The starting design is a nanobody of 122 residues, and its target is UPF0122 protein SAMN05216508_10480 from Eubacterium. Everything below, structures and binding effects alike, is computed, and nothing has been measured.

Target sequence: MEDIVKESLLFDFYGNLLTEKMRRVTELYNEDNLSLAEIAEQEGISRAAVHDRLQKAQQKLEAYESKLGLVARFVENGRAAMRIAALTEEIGRERTDDPDLNGKLREIRELVAVISG

Starting nanobody: QVQLQESGGGSVQPGGSLTLSCAASGYTSSIYAQGWFRQAPGKENEGVAAILVRSGSKTYADSVKGRFTISRDNAKDTVYLRMNSLKPEDTAIYYCASYVPYSGGSGEFAYWGQGTQVTVSS

Structure prediction before any mutation:
């Protein structure tokens, strides 16, 4: 399942760089949840051609990531955001009697959520 | 930090339908994706479907394509699995899990629910 989620992240970041035909079969397969047979019938090509197009689309997405690293950077930024949120919560729990501080900590968590969203 | 609670499991005849729910609570802003997994008796845990929180993009295992639909209510931090055309081989404990950032520029399903039983029998 982790590999499949990674594939979905690659498509989110790079799917618009695929040819229209590659993007189309990938959307039908994943978003519309169609079988290879259903895609083949709808697109007027063989099941083998659908499979080949999906495989080539995945290869292109992986090649873009190997060069650009956008997904890896996004995930690393999310890890940092999680750590910041955890630290601000820890500080707030230690200083529950400081409403000005806790207001600032809450604002920090809100800003981190915006940046990582 | 994230707690997950599944519901909606039960027994159904072949061809029937069920909808599973999974409510997330705690620090849910760390969740990148939510997924459903299942484990049948004597088999390994298998991924069923996942949905990305940010984009709503969906992914399905080949064994459930065309029969299962994953969706998410962002306001409730709740993910659903609508299961149609159920078969005896779909009998399993179904687990909800949350995908969060991990080291090395990748994520991990680190938080898991307790599971809900789905039984498909004539």
């Amino acid at each position: 399942m982790e590999d499949i989620v990674k594939e979905s992240l690659l498509f989110d970041f790079y799917g618009n760089l695929l040819t229209e035909k590659m993007r189309r079969v990938t959307e039908l397969y994943n978003e519309d949840n169609l079988s290879l047979a259903e895609i083949a019938e709808q697109e007027g090509i063989s099941r083998a051609a659908v499979h080949d197009r999906l495989q080539k689309a995945q290869q292109k997405l992986e090649a873009y990531e190997s060069k650009l690293g956008l997904v890896a950077r996004f995930v690393e930024n999310g890890r940092a955001a999680m750590r910041i949120a955890a630290l601000t919560e820890e500080i707030g729990r230690e200083r529950t009697d400081d409403p000005d501080l806790n207001g600032k900590l809450r604002e920090i968590r809100e800003l981190v959520a915006v940046i990582s969203g | 930090q994230v707690q997950l609670q599944e519901s909606g499991g039960g027994s159904v005849q072949p061809g029937g339908s069920l909808t599973l729910s999974c409510a997330a609570s705690g620090y849910t802003s760390s969740i990148y994706a939510q997924g459903w997994f299942r484990q049948a008796p004597g088999k390994e845990n298998e991924g069923v479907a996942a949905i990305l929180v940010r984009s709503g993009s969906k992914t399905y295992a080949d064994s459930v394509k065309g029969r299962f639909t994953i969706s998410r209510d962002n306001a409730k931090d709740t993910v659903y699995l609508r299961m149609n055309s159920l078969k005896p081989e779909d009998t399993a404990i179904y687990y909800c899990a949350s995908y969060v950032p991990y080291s090395g520029g990748s994520g991990e399903f680190a938080y898991w629910g307790q599971g809900t039983q789905v039984t498909v029998s004539s």

Numbers simply count along each chain, so they are not a standard antibody scheme. The nanobody sat across a largely helical surface. Its CDR2 lay along the target's first helix, where Leu52 touched Ser8 and Leu9, Thr59 touched Ile4, and Ser55 and Ser57 each hydrogen-bonded to Asp12. CDR1 and the tip of CDR3 covered the stretch from Phe74 to Ala85, while the nanobody's Phe37, Tyr99 and Phe109 gathered around the target's N-terminal residues, Met1, Glu2 and Val5.

## Mutant 1: positions 52 and 101

This mutant had phenylalanine in place of Leu52 and histidine in place of Pro101. Leu52 had rested on the target's Ser8 and Leu9, and Pro101 on its Gly78, Arg79 and Met82. Predicted binding was greatly reduced, so the starting design stayed the best. The model could not place this mutant reliably, so there are no new contacts to explain the drop. Phenylalanine may simply be too bulky for the spot leucine filled.

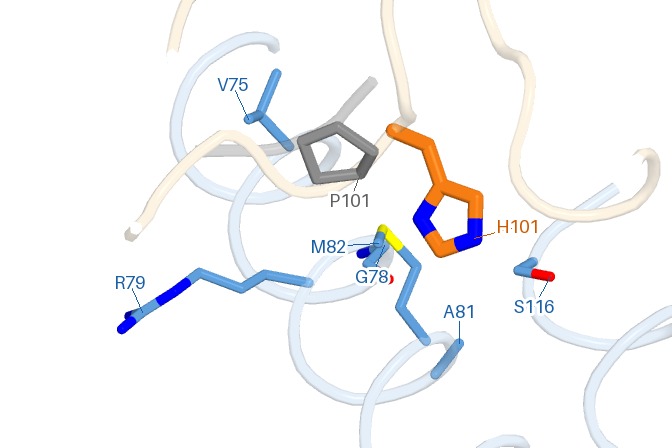
Histidine in place of Pro101, laid onto the earlier design's pose, near Gly78, Arg79 and Met82, with the old side chain gray, the new one orange and the target's residues blue. Dashes in these pictures mark polar contacts in a single prediction; the text counts only contacts that most of the models share.

## Mutant 2: positions 32 and 99

Here tryptophan stood in place of Tyr32 and leucine in place of Tyr99. Tyr32 had lain against the target's Phe74 and Val75, with its side chain hydrogen-bonded to the backbone of Phe74. Tyr99 had touched Glu2 and Val5. The pair was predicted to be harmful, and neither change was kept. No dependable pose came out, so the cause stays open, though leucine does lack the aromatic ring of Tyr99.

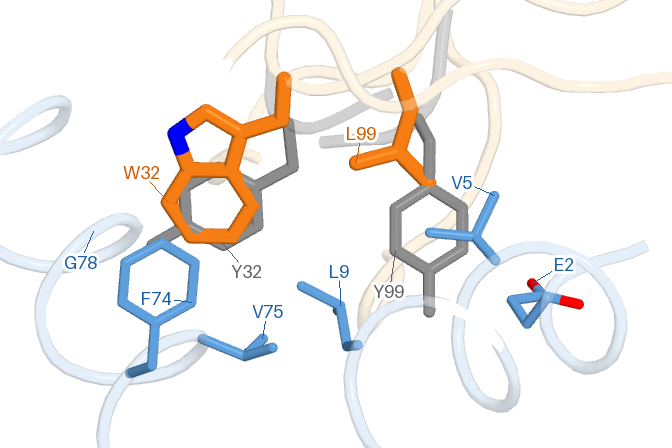
Tryptophan in place of Tyr32 and leucine in place of Tyr99, near the target's Glu2, Val5, Phe74 and Val75.

## Mutant 3: positions 30 and 102

The changes were glutamate in place of Ser30, which had touched the target's Met82, and aspartate in place of Tyr102, which had only grazed Val75, Glu76 and Arg79. In silico, this mutant underperformed the best design so far, which remained the start. Its placement was too uncertain to read contacts from. One plausible cost is putting a charge at position 30, beside the greasy Met82.

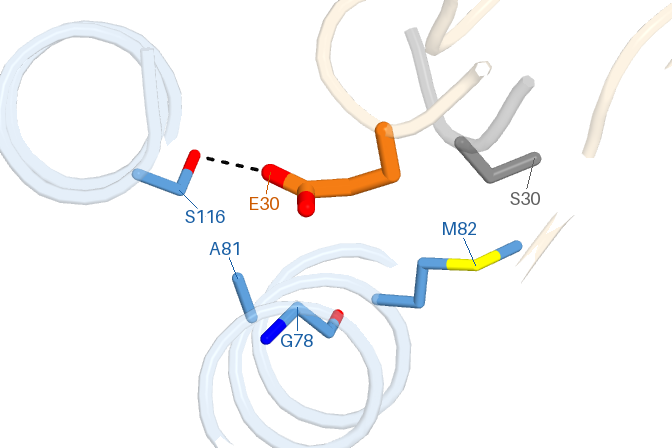
Glutamate in place of Ser30, near the target's Gly78, Ala81 and Met82.

## Mutant 4: positions 32, 57 and 101

Three changes came together: phenylalanine in place of Tyr32, arginine in place of Ser57 and leucine in place of Pro101. The old residues had met Phe74 and Val75, Asp12, and the Gly78 to Met82 stretch, respectively. Predicted binding was essentially unchanged, and the start was retained. Phe32 still touched Phe74, Arg57 formed salt bridges with the target's Asp12 and Glu31, and Leu101 moved onto Leu9 and Val75. Meanwhile, the backbone hydrogen bonds from Gly104 and Gly105 to Glu76 disappeared. Gains and losses may have cancelled out.

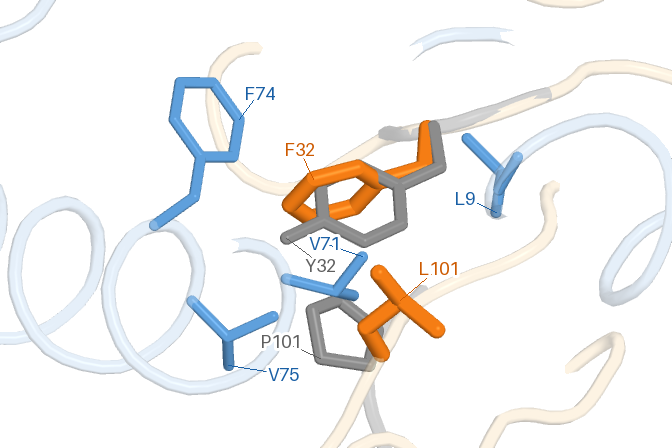
Leucine in place of Pro101 and phenylalanine in place of Tyr32, with the old binder laid onto the new pose, near the target's Leu9, Phe74 and Val75.

## Mutant 5: positions 30 and 101

This one had lysine in place of Ser30 and phenylalanine in place of Pro101. As before, Ser30 had touched Met82, and Pro101 had touched Gly78, Arg79 and Met82. Predicted binding was reduced, and the start held its place. The modelled pose was again unreliable, so the contacts cannot say which change hurt. A charge at position 30 is a reasonable suspect, since lysine, like glutamate, is a poor match for Met82.

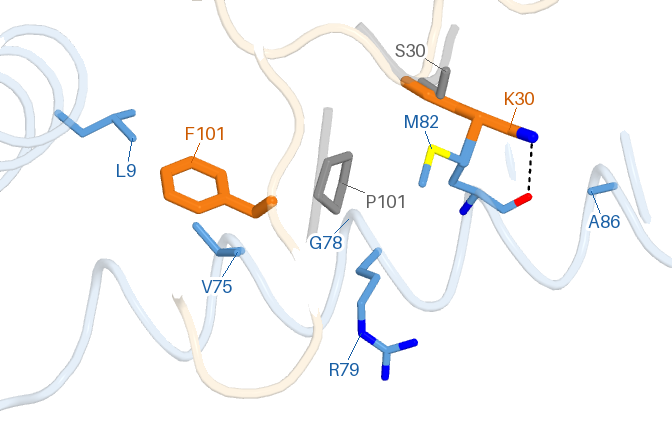
Phenylalanine in place of Pro101 and lysine in place of Ser30, near the target's Val75, Gly78, Arg79 and Met82.

## Mutant 6: positions 32 and 101

Phenylalanine took the place of both Tyr32 and Pro101. Tyr32 had contacted Phe74 and Val75, and Pro101 had contacted Gly78, Arg79 and Met82. This mutant outperformed the start by a wide margin in silico and became the best design so far, so both changes were carried forward. The whole nanobody shifted. Phe101 now covered the target's Phe74, Val75, Gly78, Arg79 and Met82, Phe32 moved to Met1, and the nanobody's Phe37 and Ala50 both reached Ile4. The larger greasy surface of Phe101 probably helped, but the two changes were never separated.

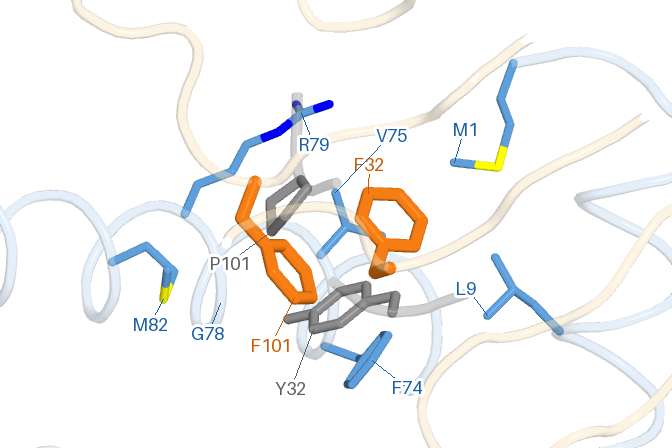
Phenylalanine in place of Pro101 and of Tyr32, near the target's Met1, Phe74, Val75, Arg79 and Met82.

## Mutant 7: positions 99, 103 and 107

The changes were phenylalanine in place of Tyr99, proline in place of Ser103 and glutamate in place of Gly107. In the new best design, Tyr99 touched Met1, Glu2 and Val5 and hydrogen-bonded to Glu2; Ser103 and Gly107 had no steady contact with the target. The trio was predicted to be harmful and was dropped. Phe99 kept Glu2 and Val5 but lost the hydrogen bond, Pro103 met Met82, and Glu107 made only marginal contact. Phe32 also came away from Met1. A rigid proline may have disturbed the CDR3 loop.

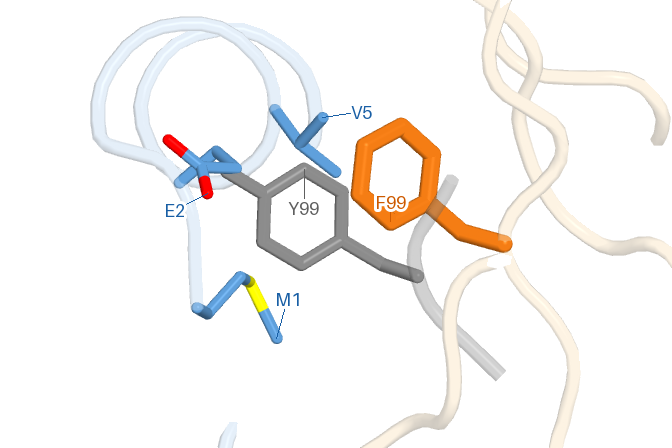
Phenylalanine in place of Tyr99, near the target's Met1, Glu2 and Val5.

## Mutant 8: positions 57 and 99

Arginine replaced Ser57, which had hydrogen-bonded to Asp12, and phenylalanine again replaced Tyr99, with its contacts to Met1, Glu2 and Val5. Together they looked harmless: predicted binding was about the same, and the best design so far was not replaced. Arg57 made salt bridges with the target's Asp12 and Glu31 and touched Phe11, while Phe99 kept Glu2 and Val5. The new salt bridges may have offset the lost hydrogen bond to Glu2.

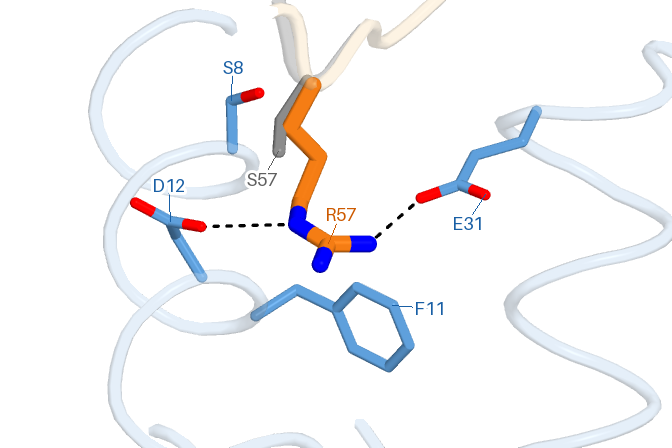
Arginine in place of Ser57, near the target's Ser8, Phe11, Asp12 and Glu31.

## Mutant 9: positions 30, 101 and 102

Lysine stood in place of Ser30, tyrosine in place of Phe101 and isoleucine in place of Tyr102. Ser30 had touched Met82, Phe101 the broad patch from Phe74 to Met82, and Tyr102 the target's Met82, Arg83 and Ala86. The predicted loss was large, and nothing was kept. With no trustworthy pose, the contacts offer no explanation, though the charge at position 30 was present here too.

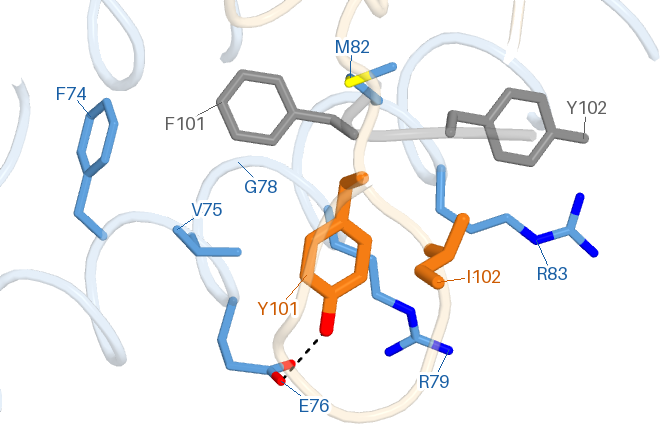
Tyrosine in place of Phe101 and isoleucine in place of Tyr102, near the target's Phe74, Arg79, Met82 and Arg83.

## Mutant 10: positions 32, 50 and 59

This mutant carried isoleucine in place of Phe32, proline in place of Ala50 and asparagine in place of Thr59. Phe32 had touched Met1, Ala50 had touched Ile4 and Val5, and Thr59 had touched Ile4. It fell far short of the best design so far in silico, which stood. The pose shifted: Ile32 moved to Phe74, Pro50 to Met1 and Val5, and Asn59 stayed on Ile4. Phe37 lost Glu2 and Ile4, and Leu52 lost Asp12. The bulkier proline may have pushed the nanobody out of position, but the three changes cannot be told apart.

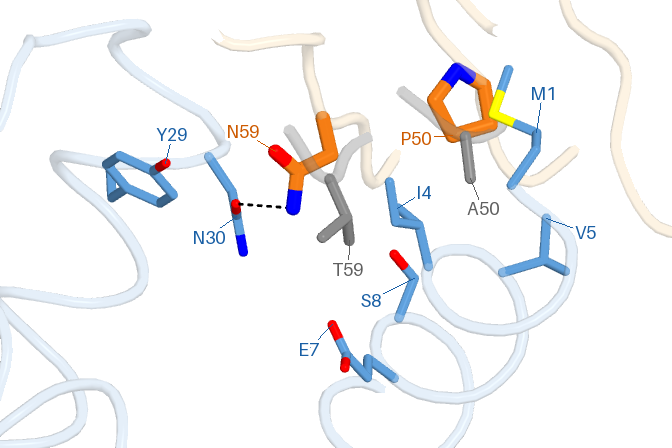
Asparagine in place of Thr59 and proline in place of Ala50, near the target's Met1, Ile4, Val5 and Ser8.

## Mutant 11: positions 57, 99 and 101

The changes were alanine in place of Ser57, aspartate in place of Tyr99 and tryptophan in place of Phe101. They replaced a hydrogen bond to Asp12, the Tyr99 contacts with Met1, Glu2 and Val5, and the wide Phe101 contact. Predicted binding dropped sharply, and the mutant was set aside. The pose was not credible enough to interpret. Aspartate at position 99 would probably be unwelcome, being negative like the nearby Glu2.

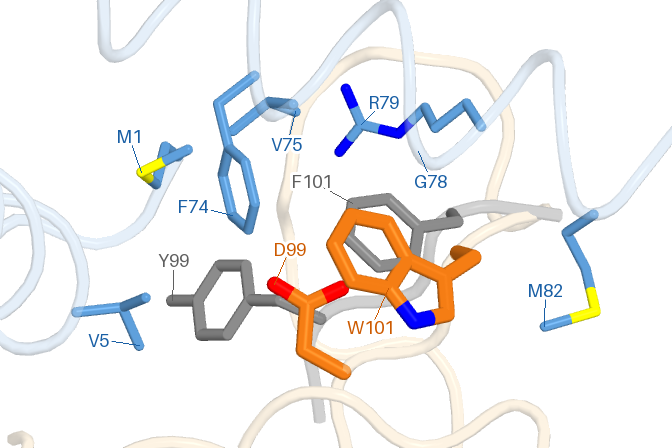
Tryptophan in place of Phe101 and aspartate in place of Tyr99, near the target's Met1, Val5, Phe74, Arg79 and Met82.

## Mutant 12: positions 57, 58 and 102

Phenylalanine replaced Ser57, tyrosine replaced Lys58 and arginine replaced Tyr102. Ser57 had bonded to Asp12, Lys58 had lain loosely near Ser8, Asn30 and Glu31, and Tyr102 had covered Met82, Arg83 and Ala86. The set was predicted to be strongly harmful, leaving the best design so far as it was. No firm pose emerged. Arginine at position 102 may have suffered from the like charge of the target's Arg83.

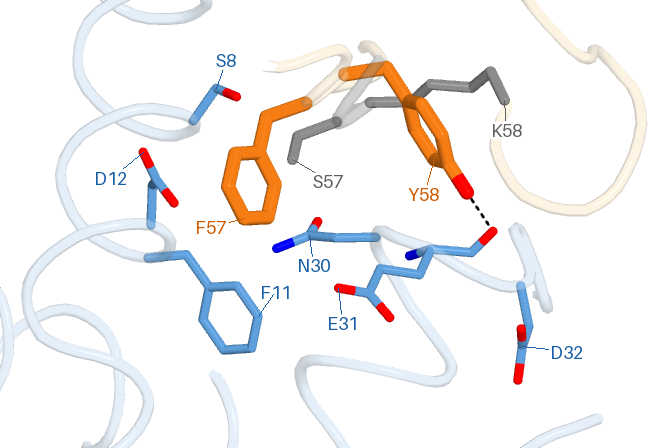
Phenylalanine in place of Ser57 and tyrosine in place of Lys58, near the target's Ser8, Phe11, Asp12 and Glu31.

## Mutant 13: positions 99 and 103

Phenylalanine in place of Tyr99 returned with proline in place of Ser103, this time without a change at Gly107. Tyr99 had its contacts with Met1, Glu2 and Val5, and Ser103 had none that lasted. In silico, the mutant underperformed badly and was not kept. The model gave no solid placement. Phenylalanine at position 99 had been harmless alongside Arg57, so suspicion leans towards the rigid proline, without proof.

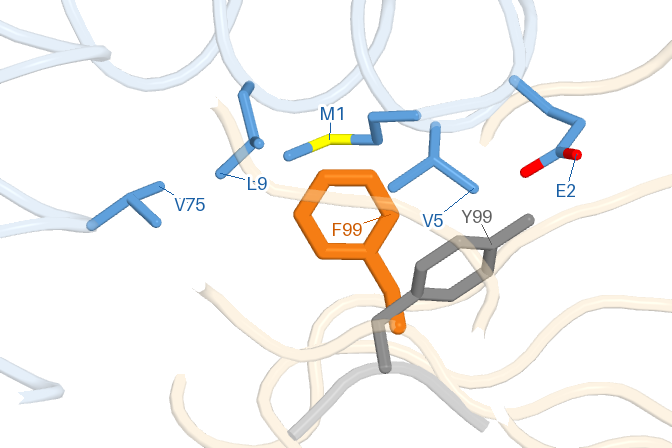
Phenylalanine in place of Tyr99, laid onto the earlier design's pose, near the target's Met1, Glu2 and Val5.

## Mutant 14: positions 101 and 102

Valine stood in place of Phe101, which had covered Phe74, Val75, Gly78, Arg79 and Met82. Phenylalanine stood in place of Tyr102, which had touched Met82, Arg83 and Ala86. Predicted binding was much reduced, and both changes were dropped. The pose was unresolved, so this is only a guess, but valine offers far less surface than phenylalanine.

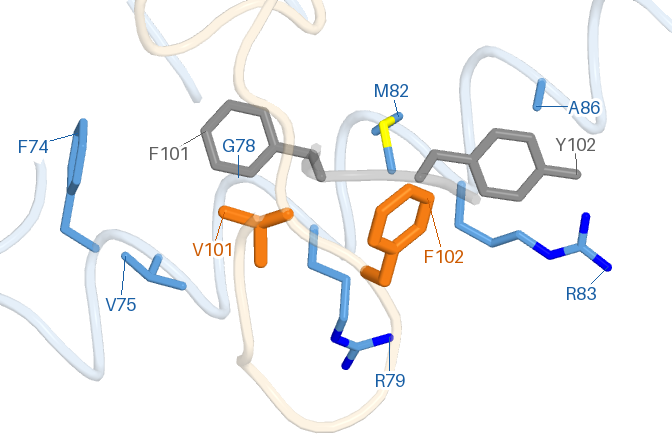
Valine in place of Phe101 and phenylalanine in place of Tyr102, near the target's Phe74, Arg79, Met82 and Arg83.

## Mutant 15: positions 27, 30 and 55

The changes were tryptophan in place of Tyr27, glycine in place of Ser30 and aspartate in place of Ser55. Tyr27 had brushed Met82, Ser30 had rested on it, and Ser55 had hydrogen-bonded to Asp12. The combination was predicted to be harmful and went no further. Trp27 gained a firmer hold on Met82, but Gly30 nearly lost it, and Tyr102 came off Met82 and Arg83. Asp55 now faced the target's Asp12, and repulsion between the two negative charges is a likely contributor.

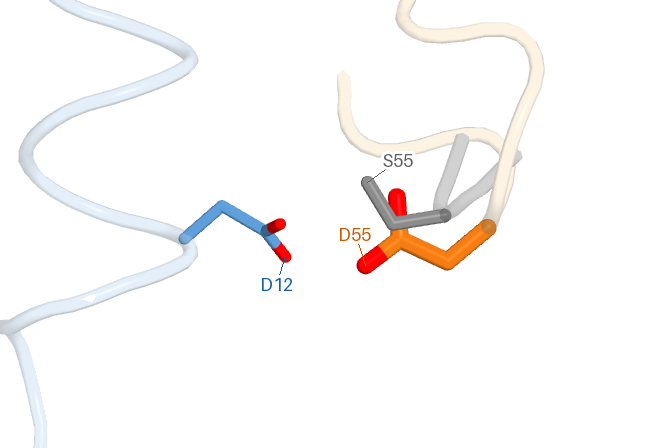
Aspartate in place of Ser55, near the target's Asp12.

## Mutant 16: positions 32, 58 and 99

Tyrosine returned in place of Phe32, arginine replaced Lys58 and leucine replaced Tyr99. Phe32 had touched Met1, Lys58 had sat loosely near Glu31, and Tyr99 had held Met1, Glu2 and Val5. Predicted binding was reduced, and the best design so far was unchanged. Tyr32 went back to Phe74 and Val75, and Arg58 formed a salt bridge with the target's Glu31. Leu99, however, kept only Val5, and Ser57 lost Asp12. The weaker grip at position 99 may have outweighed the new salt bridge.

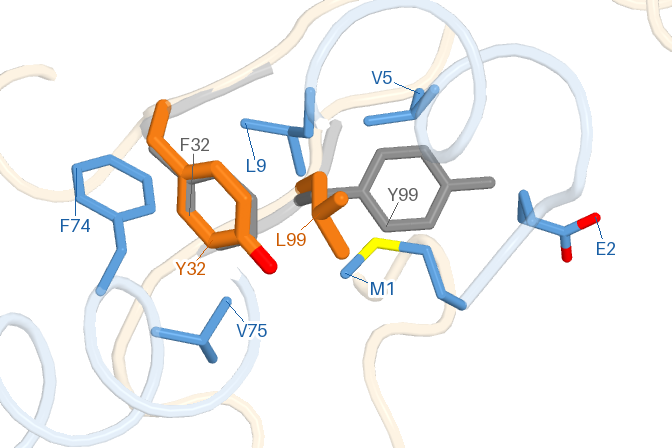
Tyrosine in place of Phe32 and leucine in place of Tyr99, near the target's Met1, Glu2, Val5, Phe74 and Val75.

## Mutant 17: positions 55, 101 and 109

Leucine replaced Ser55, tyrosine replaced Phe101 and leucine replaced Phe109. Ser55 had bonded to Asp12, Phe101 had covered its broad patch, and Phe109 had touched Arg79. The mutant did far worse than the best design so far in silico, and none of it was kept. Leu55 lay against Asp12, Tyr101 lost Val75 and Arg79, and Leu109 still met Arg79. Leucine's side chain cannot hydrogen-bond to Asp12, which probably contributed.

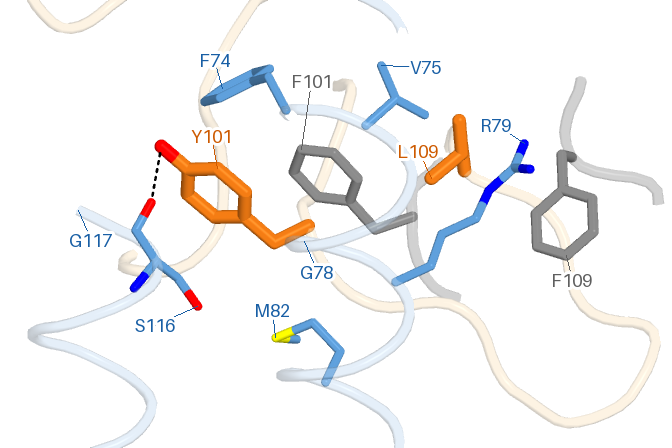
Tyrosine in place of Phe101 and leucine in place of Phe109, near the target's Phe74, Val75, Gly78, Arg79 and Met82.

## Mutant 18: positions 57, 59 and 101

This mutant had glutamine in place of Ser57, serine in place of Thr59 and glutamate in place of Phe101. Ser57 had bonded to Asp12, Thr59 had touched Ile4, and Phe101 had covered Phe74 to Met82. Predicted binding was improved, and all three changes were adopted. Gln57 lay on the target's Ser8 and Phe11. Ser59 kept Ile4 and added hydrogen bonds to Ser8, while Lys65 gained one to Asn30. Glu101 had almost no contact left. The polar match between Ser59 and Ser8 may explain the gain, though no mutant isolated it.

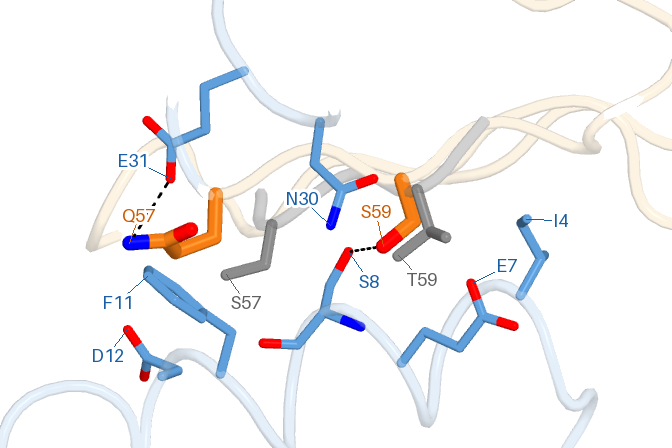
Serine in place of Thr59 and glutamine in place of Ser57, near the target's Ile4, Ser8, Phe11 and Asp12.

## What this target wants from a binder

That last mutant is the overall best, predicted to bind far better than the start. It differs from the start by Phe32, Gln57, Ser59 and Glu101, and its modelled interface is moderately confident.

Final nanobody: QVQLQESGGGSVQPGGSLTLSCAASGYTSSIFAQGWFRQAPGKENEGVAAILVRSGQKSYADSVKGRFTISRDNAKDTVYLRMNSLKPEDTAIYYCASYVEYSGGSGEFAYWGQGTQVTVSS

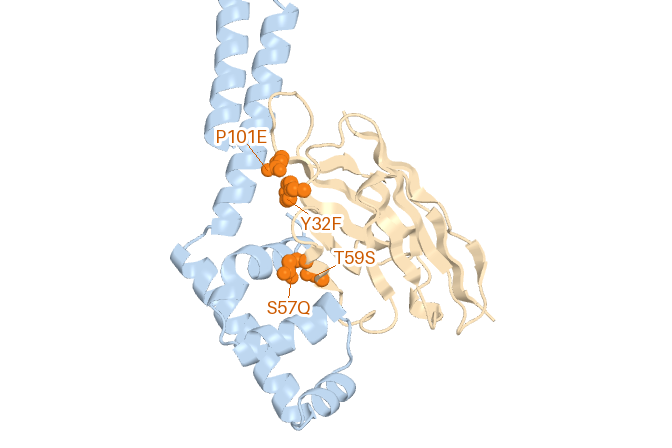
The whole final complex, with the target in pale blue, the nanobody in pale orange and the side chains that differ from the start as orange spheres.

The predictions favor a CDR2 that follows the target's first helix closely: leucine at 52 on Ser8, Leu9 and Asp12, small alanine at 50 beside Ile4 and Val5, and serine at 55 bonded to Asp12. Aspartate and leucine at 55 both appeared in weaker mutants. Serine at 59 suits Ser8. Position 57 accepted serine, arginine and glutamine, while alanine and phenylalanine appeared only in mutants that did much worse.

Around the target's N-terminus, they favor aromatic side chains: phenylalanine at 32 and 109, and tyrosine at 99. Phenylalanine at 99 was tolerated once, whereas leucine and aspartate always came with losses. Tyrosine at 102, lying across Met82, Ala85 and the last helix, was never replaced without a loss.

Position 101 is the puzzle. Phenylalanine came with a large gain there, yet glutamate, with hardly any contact, was part of the final improvement, so broad contact at 101 does not seem essential. The predictions also advise against charge at 30 and proline at 50 or 103, but those changes always came with others, so the blame is provisional.